The starting design was a nanobody of 121 residues directed at a PepSY domain-containing protein from Fibrella. Residues are numbered sequentially along each chain, not by an antibody scheme.

Target sequence, possibly a single domain of the protein: MPQLTEQEVIKMAAQALQTHKMGFDPLEGFQARYVENKSLRDGQIDSVWIVSYVTPPSSFDQHDHFMYISDSRGEILYIITQSGYVG

Starting design: QVQLVESGGGLVQAGGSLRLSCAASGFTETLYSAYWYRQAPGKEREWVAAIYRHGGSPRYADSVKGRFTISRDNAKNTVYLQMNSLKPEDTAVYYCNVLVVDDDGDYHFYWGQGTQVTVSA

Co-folded model of the target and the binder:
Amino acid sequence: MPQLTEQEVIKMAAQALQTHKMGFDPLEGFQARYVENKSLRDGQIDSVWIVSYVTPPSSFDQHDHFMYISDSRGEILYIITQSGYVG
Amino acid sequence: QVQLVESGGGLVQAGGSLRLSCAASGFTETLYSAYWYRQAPGKEREWVAAIYRHGGSPRYADSVKGRFTISRDNAKNTVYLQMNSLKPEDTAVYYCNVLVVDDDGDYHFYWGQGTQVTVSA
């Protein structure tokens, strides 16, 4: 059972983007999925929410983004993009 | 072993059309999103078109809007770029880029080797 709700993690993602003055494509919006016991990039295992969104075109870049949020810690872990992760 | 093979490039006169294909093989993961990029001599690689997981509204760079159409055939794991009303400025090596999701929910990006498109005046 997740400790965070889908609405809560989408709100966390939207607030993080606003804080960093980053946009997202509103037609694609946010989607969230819960993954139990996910092996993370650092080798640790945690249950996570993965929030997907697309950035708006700024020049020639419009890419899928995947924000990983720890369910147990209630914090953003990292973002995976086409060019790597942002953590 | 995931492999992407672009095809359909070549030499065409301005105003002509080409259809590029990008066939993905060697994986069982779900094709999630697909992109086309291009790189002209002496220039940086630039994004051309994308089609996202929703399959709804493809997106295009301003320089190709109305002339190019991205599409995909999930049964064949193939992505297409229909290029109409070609201009000499469209001359470039075109690269396919795909995003797949594996059974563990991890996202992986793969690049093709590129296909040359040359548009003569």

The nanobody sat across the target's strands and adjoining loops. Its CDR1 met target H63, D64 and F66, while CDR2 reached D25, E28, Q31 and V54. CDR3 extended from target R33 and K38 to T81 and Q82, and the framework added contacts with Q62, H63 and Q82.

All structures and binding effects were computed, and none was tested experimentally. Each mutant was built on and compared with the working design, the best sequence up to that point.

## Mutant 1: Y35F

Binder Y35, in CDR1, lay against target H63 and hydrogen-bonded to the side chain and backbone of D64. Removing its hydroxyl with Y35F was computed to be unfavorable. No reliable pose emerged, so the cause was uncertain, though the hydrogen bonds may have mattered in this particular background.

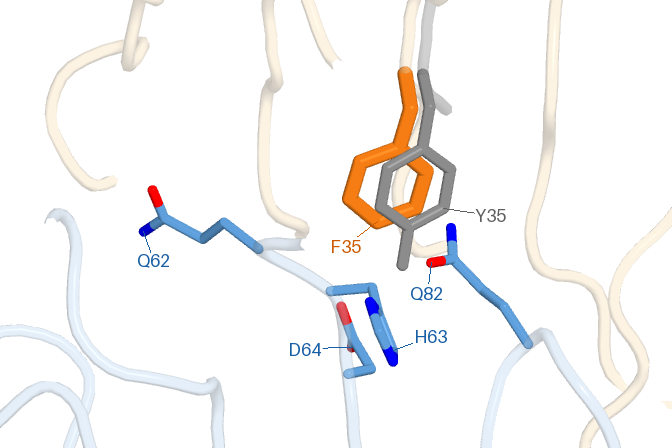
The Y35F site with target H63, D64 and Q82, showing the old side chain in gray, the new one in orange and target residues in blue. Throughout, dashed lines are the polar contacts of just the one model drawn; the text goes by what most predictions agree on, which may be fewer bonds.

## Mutant 2: Y32K and F109L

This pair replaced binder Y32 in CDR1, which rested on target D64 and F66, and binder F109 in CDR3, which covered target T81 and Q82. The mutant ranked lower and could not be placed with confidence. Lost aromatic packing was a plausible cause, but the two effects were inseparable.

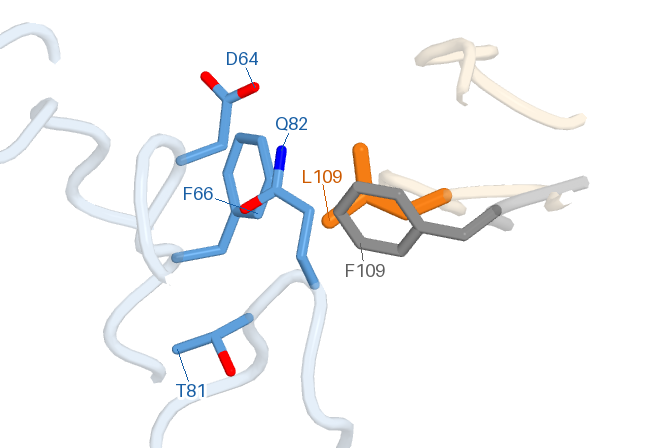
F109L with target F66, T81 and Q82.

## Mutant 3: Y52S

Y52S shortened a CDR2 tyrosine that touched target E28 and V54 and hydrogen-bonded to the Q62 backbone. Computed binding went down, and the binding mode became uncertain. Serine was probably too small to span those residues.

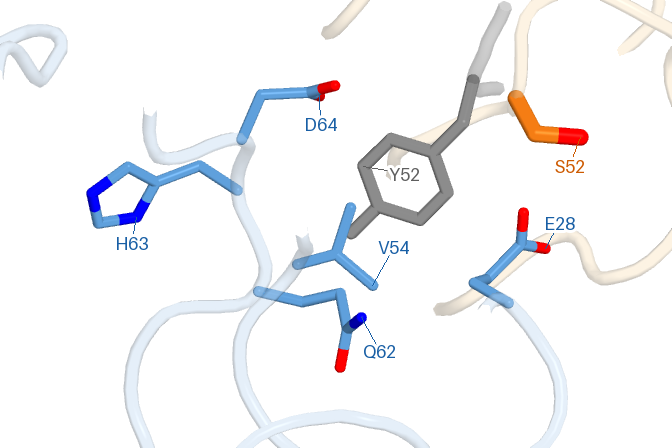
Y52S with target E28, V54 and Q62.

## Mutant 4: Y52W and R53F

Binder Y52, lying on target E28 and V54, became tryptophan. Its neighbor R53, which hydrogen-bonded to target Q31 and S52, became phenylalanine. The modelled interface deteriorated, leaving no dependable pose. Either a poorly fitting larger ring or the loss of arginine's polar contacts could have been responsible.

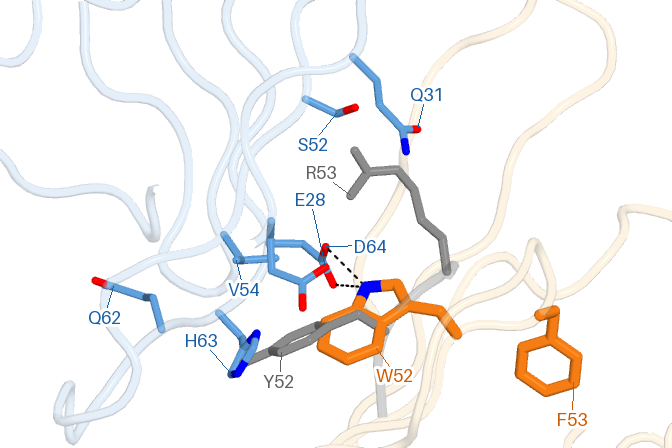
Y52W and R53F with target E28, Q31, S52 and V54.

## Mutant 5: Y32V

Y32V removed the CDR1 ring that lay against target D64 and F66. The substitution was computed to be unfavorable and gave no well-defined complex. Like the earlier lysine, valine lacked the flat aromatic face that may suit F66.

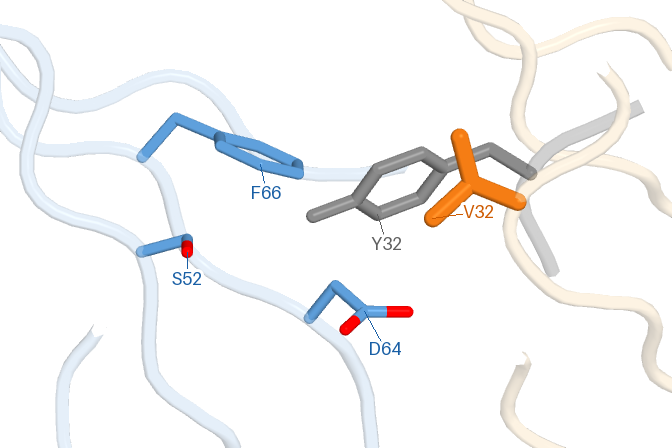
Y32V with target D64 and F66.

## Mutant 6: F109W

F109W enlarged the CDR3 ring resting on target T81 and Q82. The modelled interface improved, and this mutant became the working design. Tryptophan kept those contacts and also reached target F66 and I80, suggesting that its broader ring covered more of a hydrophobic patch.

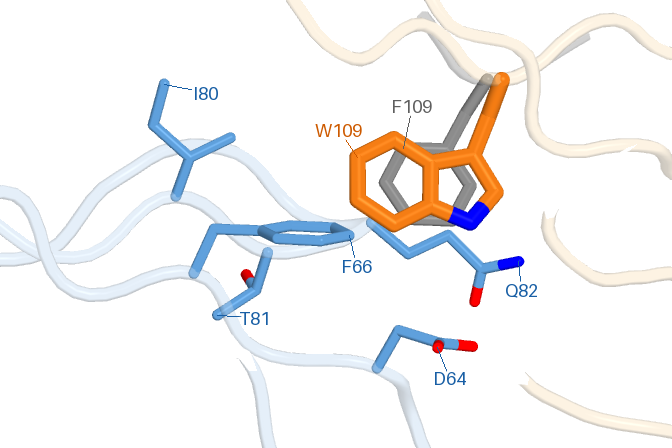
F109W with target F66, I80, T81 and Q82.

## Mutant 7: Y35S

Binder Y35, still hydrogen-bonded to target D64, was changed to serine. Computed binding stayed about level, and Y35S was not retained. Serine made no lasting target contact, and binder Y37 lost its hydrogen bond to target Q82. The contacts did not explain why serine was tolerated when phenylalanine was not, although the background now included W109.

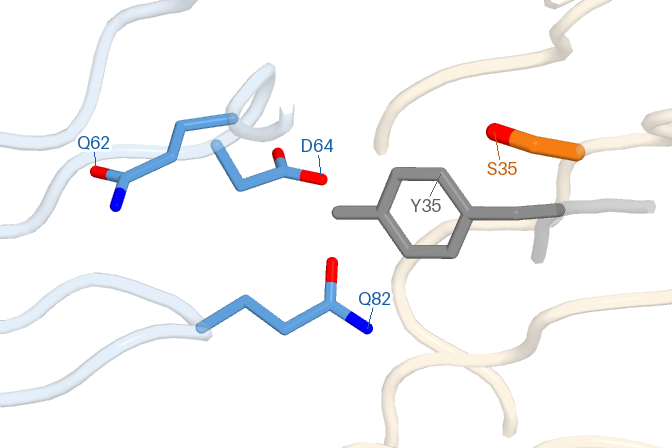
Y35S with target Q62, D64 and Q82.

## Mutant 8: Y52N

Y52N replaced the CDR2 ring that now packed against target E28, V54 and Q62 and bonded to the Q62 backbone. The mutant ranked lower. Asparagine only hydrogen-bonded to E28, and binder Y107 lost its packing against target R33. A small polar group apparently could not make up for the ring.

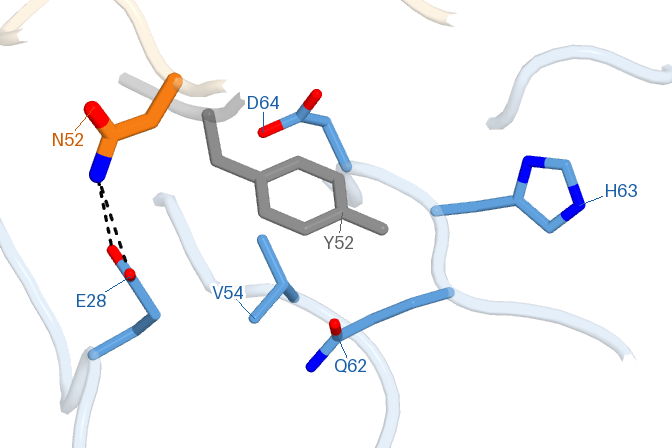
Y52N with target E28, V54 and Q62.

## Mutant 9: D104Y

Binder D104, in CDR3, hydrogen-bonded to target K38 through its backbone. D104Y left the ranking essentially unchanged and was not kept. Tyrosine only grazed K38, while binder R59 gained a salt bridge to target E28. Neither side chain at position 104 seemed to contribute much.

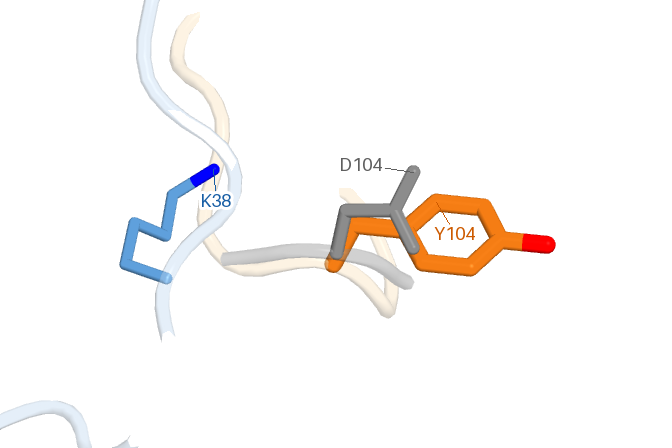
D104Y with target K38.

## Mutant 10: R59Y

R59Y replaced a CDR2 arginine that formed a salt bridge with target D25 and touched Q62. The substitution was computed to be roughly neutral, and arginine stayed. Tyrosine hydrogen-bonded to target D25 and E28 and lay against both and P57, which may have offset the lost charge pairing.

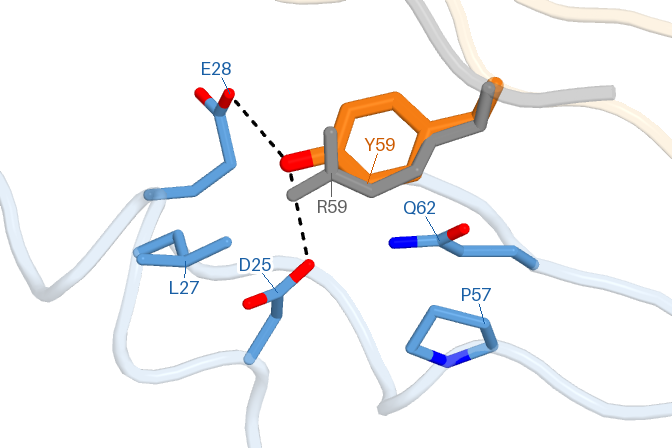
R59Y with target D25, E28, P57 and Q62.

## Mutant 11: Y52R

Y52R put a positive charge in place of the CDR2 ring lying on target E28, V54 and Q62. Computed binding went down. Arginine formed salt bridges with target E28 and D64 and still touched V54, but it lost Q62. Tyrosine's shape and backbone hydrogen bond appeared to matter more than charge complementarity.

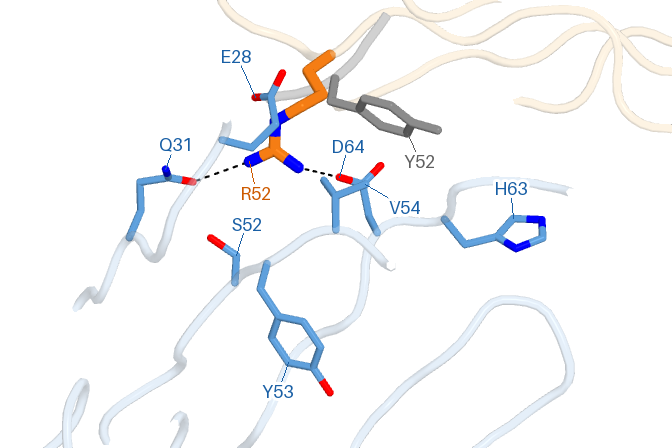
Y52R with target E28, V54 and D64.

## Mutant 12: Y52N and G55R

Y52N again removed the ring from target E28, V54 and Q62, this time alongside G55R at a CDR2 glycine with no stable target contact. The modelled interface deteriorated. Binder N52 hydrogen-bonded to target D64, and binder R55 touched Q31. Elsewhere, binder Y37, R59 and Y107 lost interactions with target Q82, D25 and R33, respectively. Arginine evidently did not compensate for the missing tyrosine.

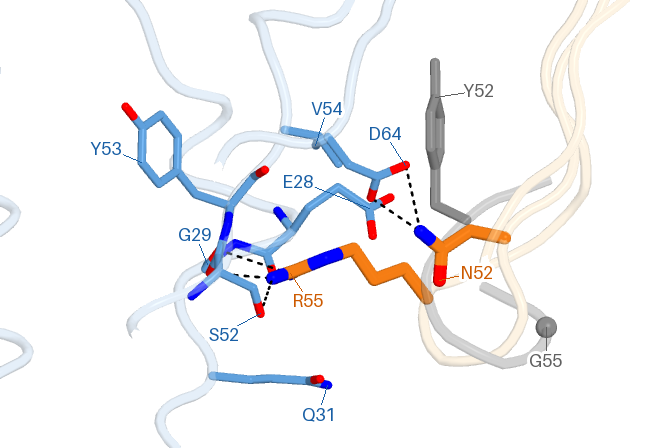
Y52N and G55R with target E28, Q31, V54 and D64.

## Mutant 13: G55R and G105D

Two binder glycines were replaced: G55, which had no persistent target contact, and G105 in CDR3, whose backbone hydrogen-bonded to target R33. Computed binding went up, and both substitutions entered the working design.

Binder D105 formed a salt bridge with target R33, packed against R33, V35 and K38, and bonded to Y68 through its backbone. Binder R55 made no stable contact. Binder W47 gained packing with target H63 and R59 a salt bridge with E28, while Y107 lost its packing against R33. An acid beside two basic target residues was the likelier source of the gain, but it was not tested alone.

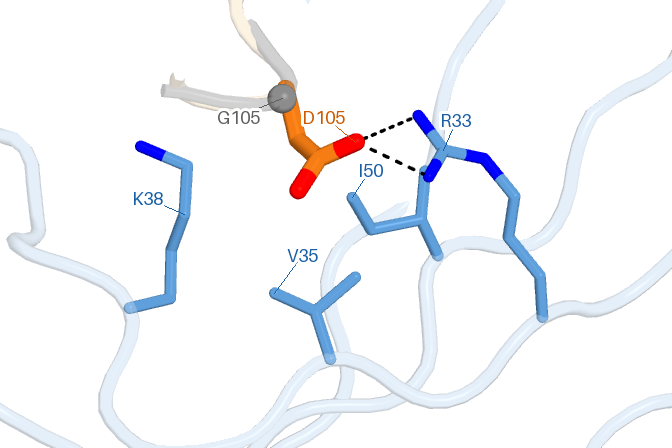
G105D with target R33, V35 and K38.

## Mutant 14: S33L

S33L replaced a small CDR1 side chain that hydrogen-bonded to target D64. The mutant ranked far lower and had no credible pose. Leucine could not supply that bond and may have crowded the carboxylate with nonpolar bulk.

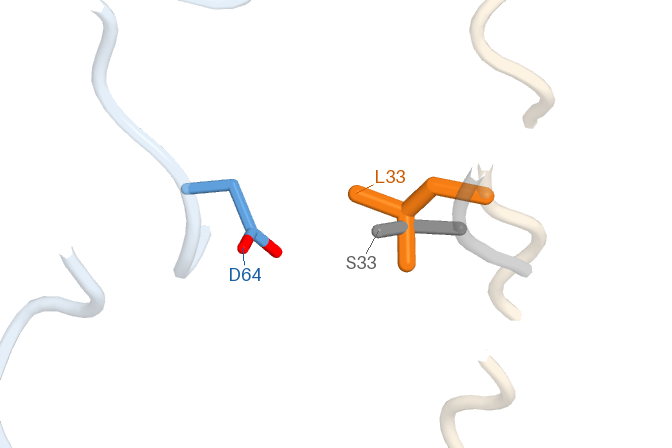
S33L with target D64.

## Mutant 15: Y107P

Binder Y107, in CDR3, hydrogen-bonded to target R33 and lay on I50 and F66. Y107P was computed to be favorable and was carried forward. Proline packed against target F66 and I80. Binder V101 also reached F66 and D106 hydrogen-bonded to target Y68, although D105 lost packing with R33 and K38. The compact, rigid proline may have settled the loop against the hydrophobic patch.

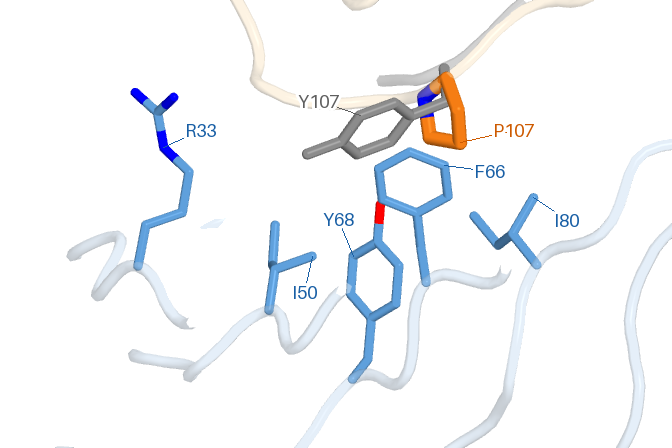
Y107P with target R33, I50, F66 and I80.

## Mutant 16: Y52A and D105G

Y52A removed a ring that now touched target E28, V54 and H63 and hydrogen-bonded to H63. D105G removed the acid paired with target R33, which also contacted V35 and Y68. Computed binding went down. Both new residues only brushed the target, and binder Y35, W47 and R59 shifted their contacts. Earlier results suggested that losing tyrosine could suffice, so the share due to D105G was unknown.

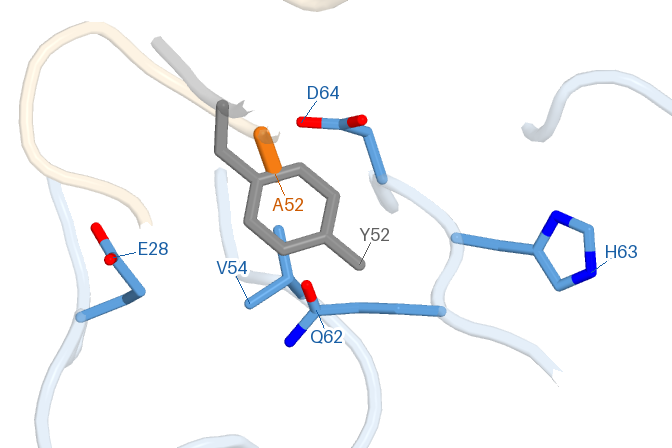
Y52A with target E28, V54 and H63.

## Mutant 17: D105S and P107I

Both substitutions lay in CDR3, where binder D105 paired with target R33 and binder P107 rested on F66 and I80. The mutant ranked lower. Serine kept only a hydrogen bond to R33, and isoleucine touched F66 and Y68 but not I80. Binder D106 lost its bond to target Y68, and W47 left target P57. The missing charge, a looser loop or both may have been responsible.

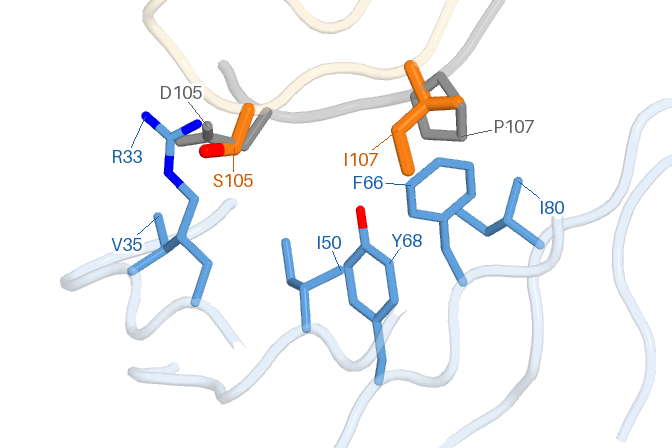
D105S and P107I with target R33, F66, Y68 and I80.

## Mutant 18: Y52N and R53I

Binder Y52 lay on target E28, V54 and H63. Binder R53 formed a salt bridge with E28, touched Q31 and hydrogen-bonded to target E28, G29 and S52. Together, Y52N and R53I were computed to be unfavorable. Asparagine bonded to target D64, while isoleucine found no lasting contact. New hydrogen bonds from binder Y35, H54 and R55 apparently did not compensate, and W47 and R59 lost packing. Since Y52N had already ranked lower alone, the cost of R53I was unresolved.

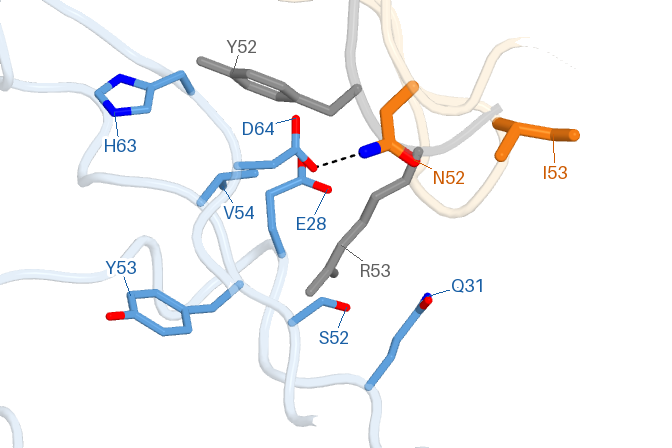
Y52N and R53I with target E28, Q31, V54 and D64.

## Mutant 19: D106K

D106K reversed the charge of a CDR3 residue that formed a salt bridge with target K38 and a hydrogen bond with Y68. The modelled interface deteriorated. Lysine held no target contact, plausibly because K38 repelled it. Binder Y52 also moved its hydrogen bonding from target H63 to Q62, and W47 lost its packing against P57 and H63.

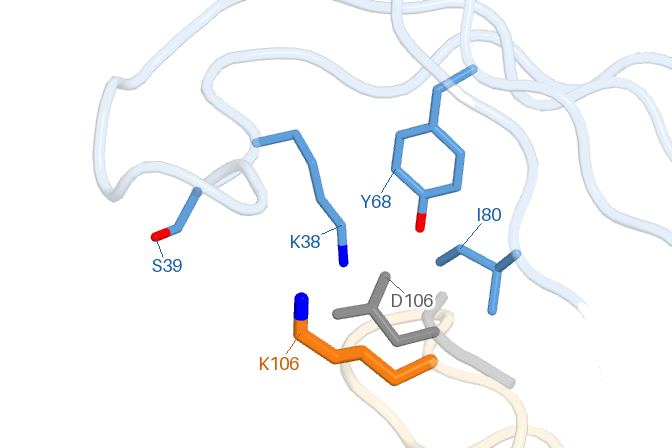
D106K with target K38 and Y68.

## The final design and the target's preferences

Mutant 15 was the best design, carrying G55R, G105D, Y107P and F109W. It ranked far higher than the start, and its interface was predicted with confidence.

Final design: QVQLVESGGGLVQAGGSLRLSCAASGFTETLYSAYWYRQAPGKEREWVAAIYRHRGSPRYADSVKGRFTISRDNAKNTVYLQMNSLKPEDTAVYYCNVLVVDDDDDPHWYWGQGTQVTVSA

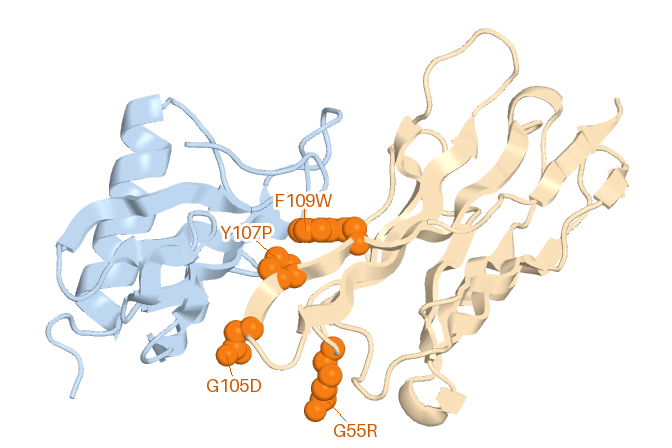
The final complex, with the target in pale blue, the binder in pale orange and side chains that differ from the start as orange spheres.

The predictions favored hydrophobic coverage of target F66 and I80, using tryptophan at binder position 109 and proline at 107, supported by Y32, L99 and V101. Beside this patch, they favored acidic CDR3 residues facing target R33 and K38. The evidence was direct for binder D106 but came only from paired substitutions for D105.

Near target D64, the models preferred the small, polar serine at binder position 33. Tyrosine at binder position 52, against target E28, V54 and H63, outranked every replacement tried. Binder R53 suited the polar surface around target E28 and Q31, though it was never changed alone. Binder positions 59 and 104 each tolerated tyrosine, and position 35 gave mixed results.

The predictions weighed most heavily against leucine at binder position 33. They also disfavored removing the ring at 32, reversing the charge at 106 and replacing Y52, even with a residue that made new salt bridges.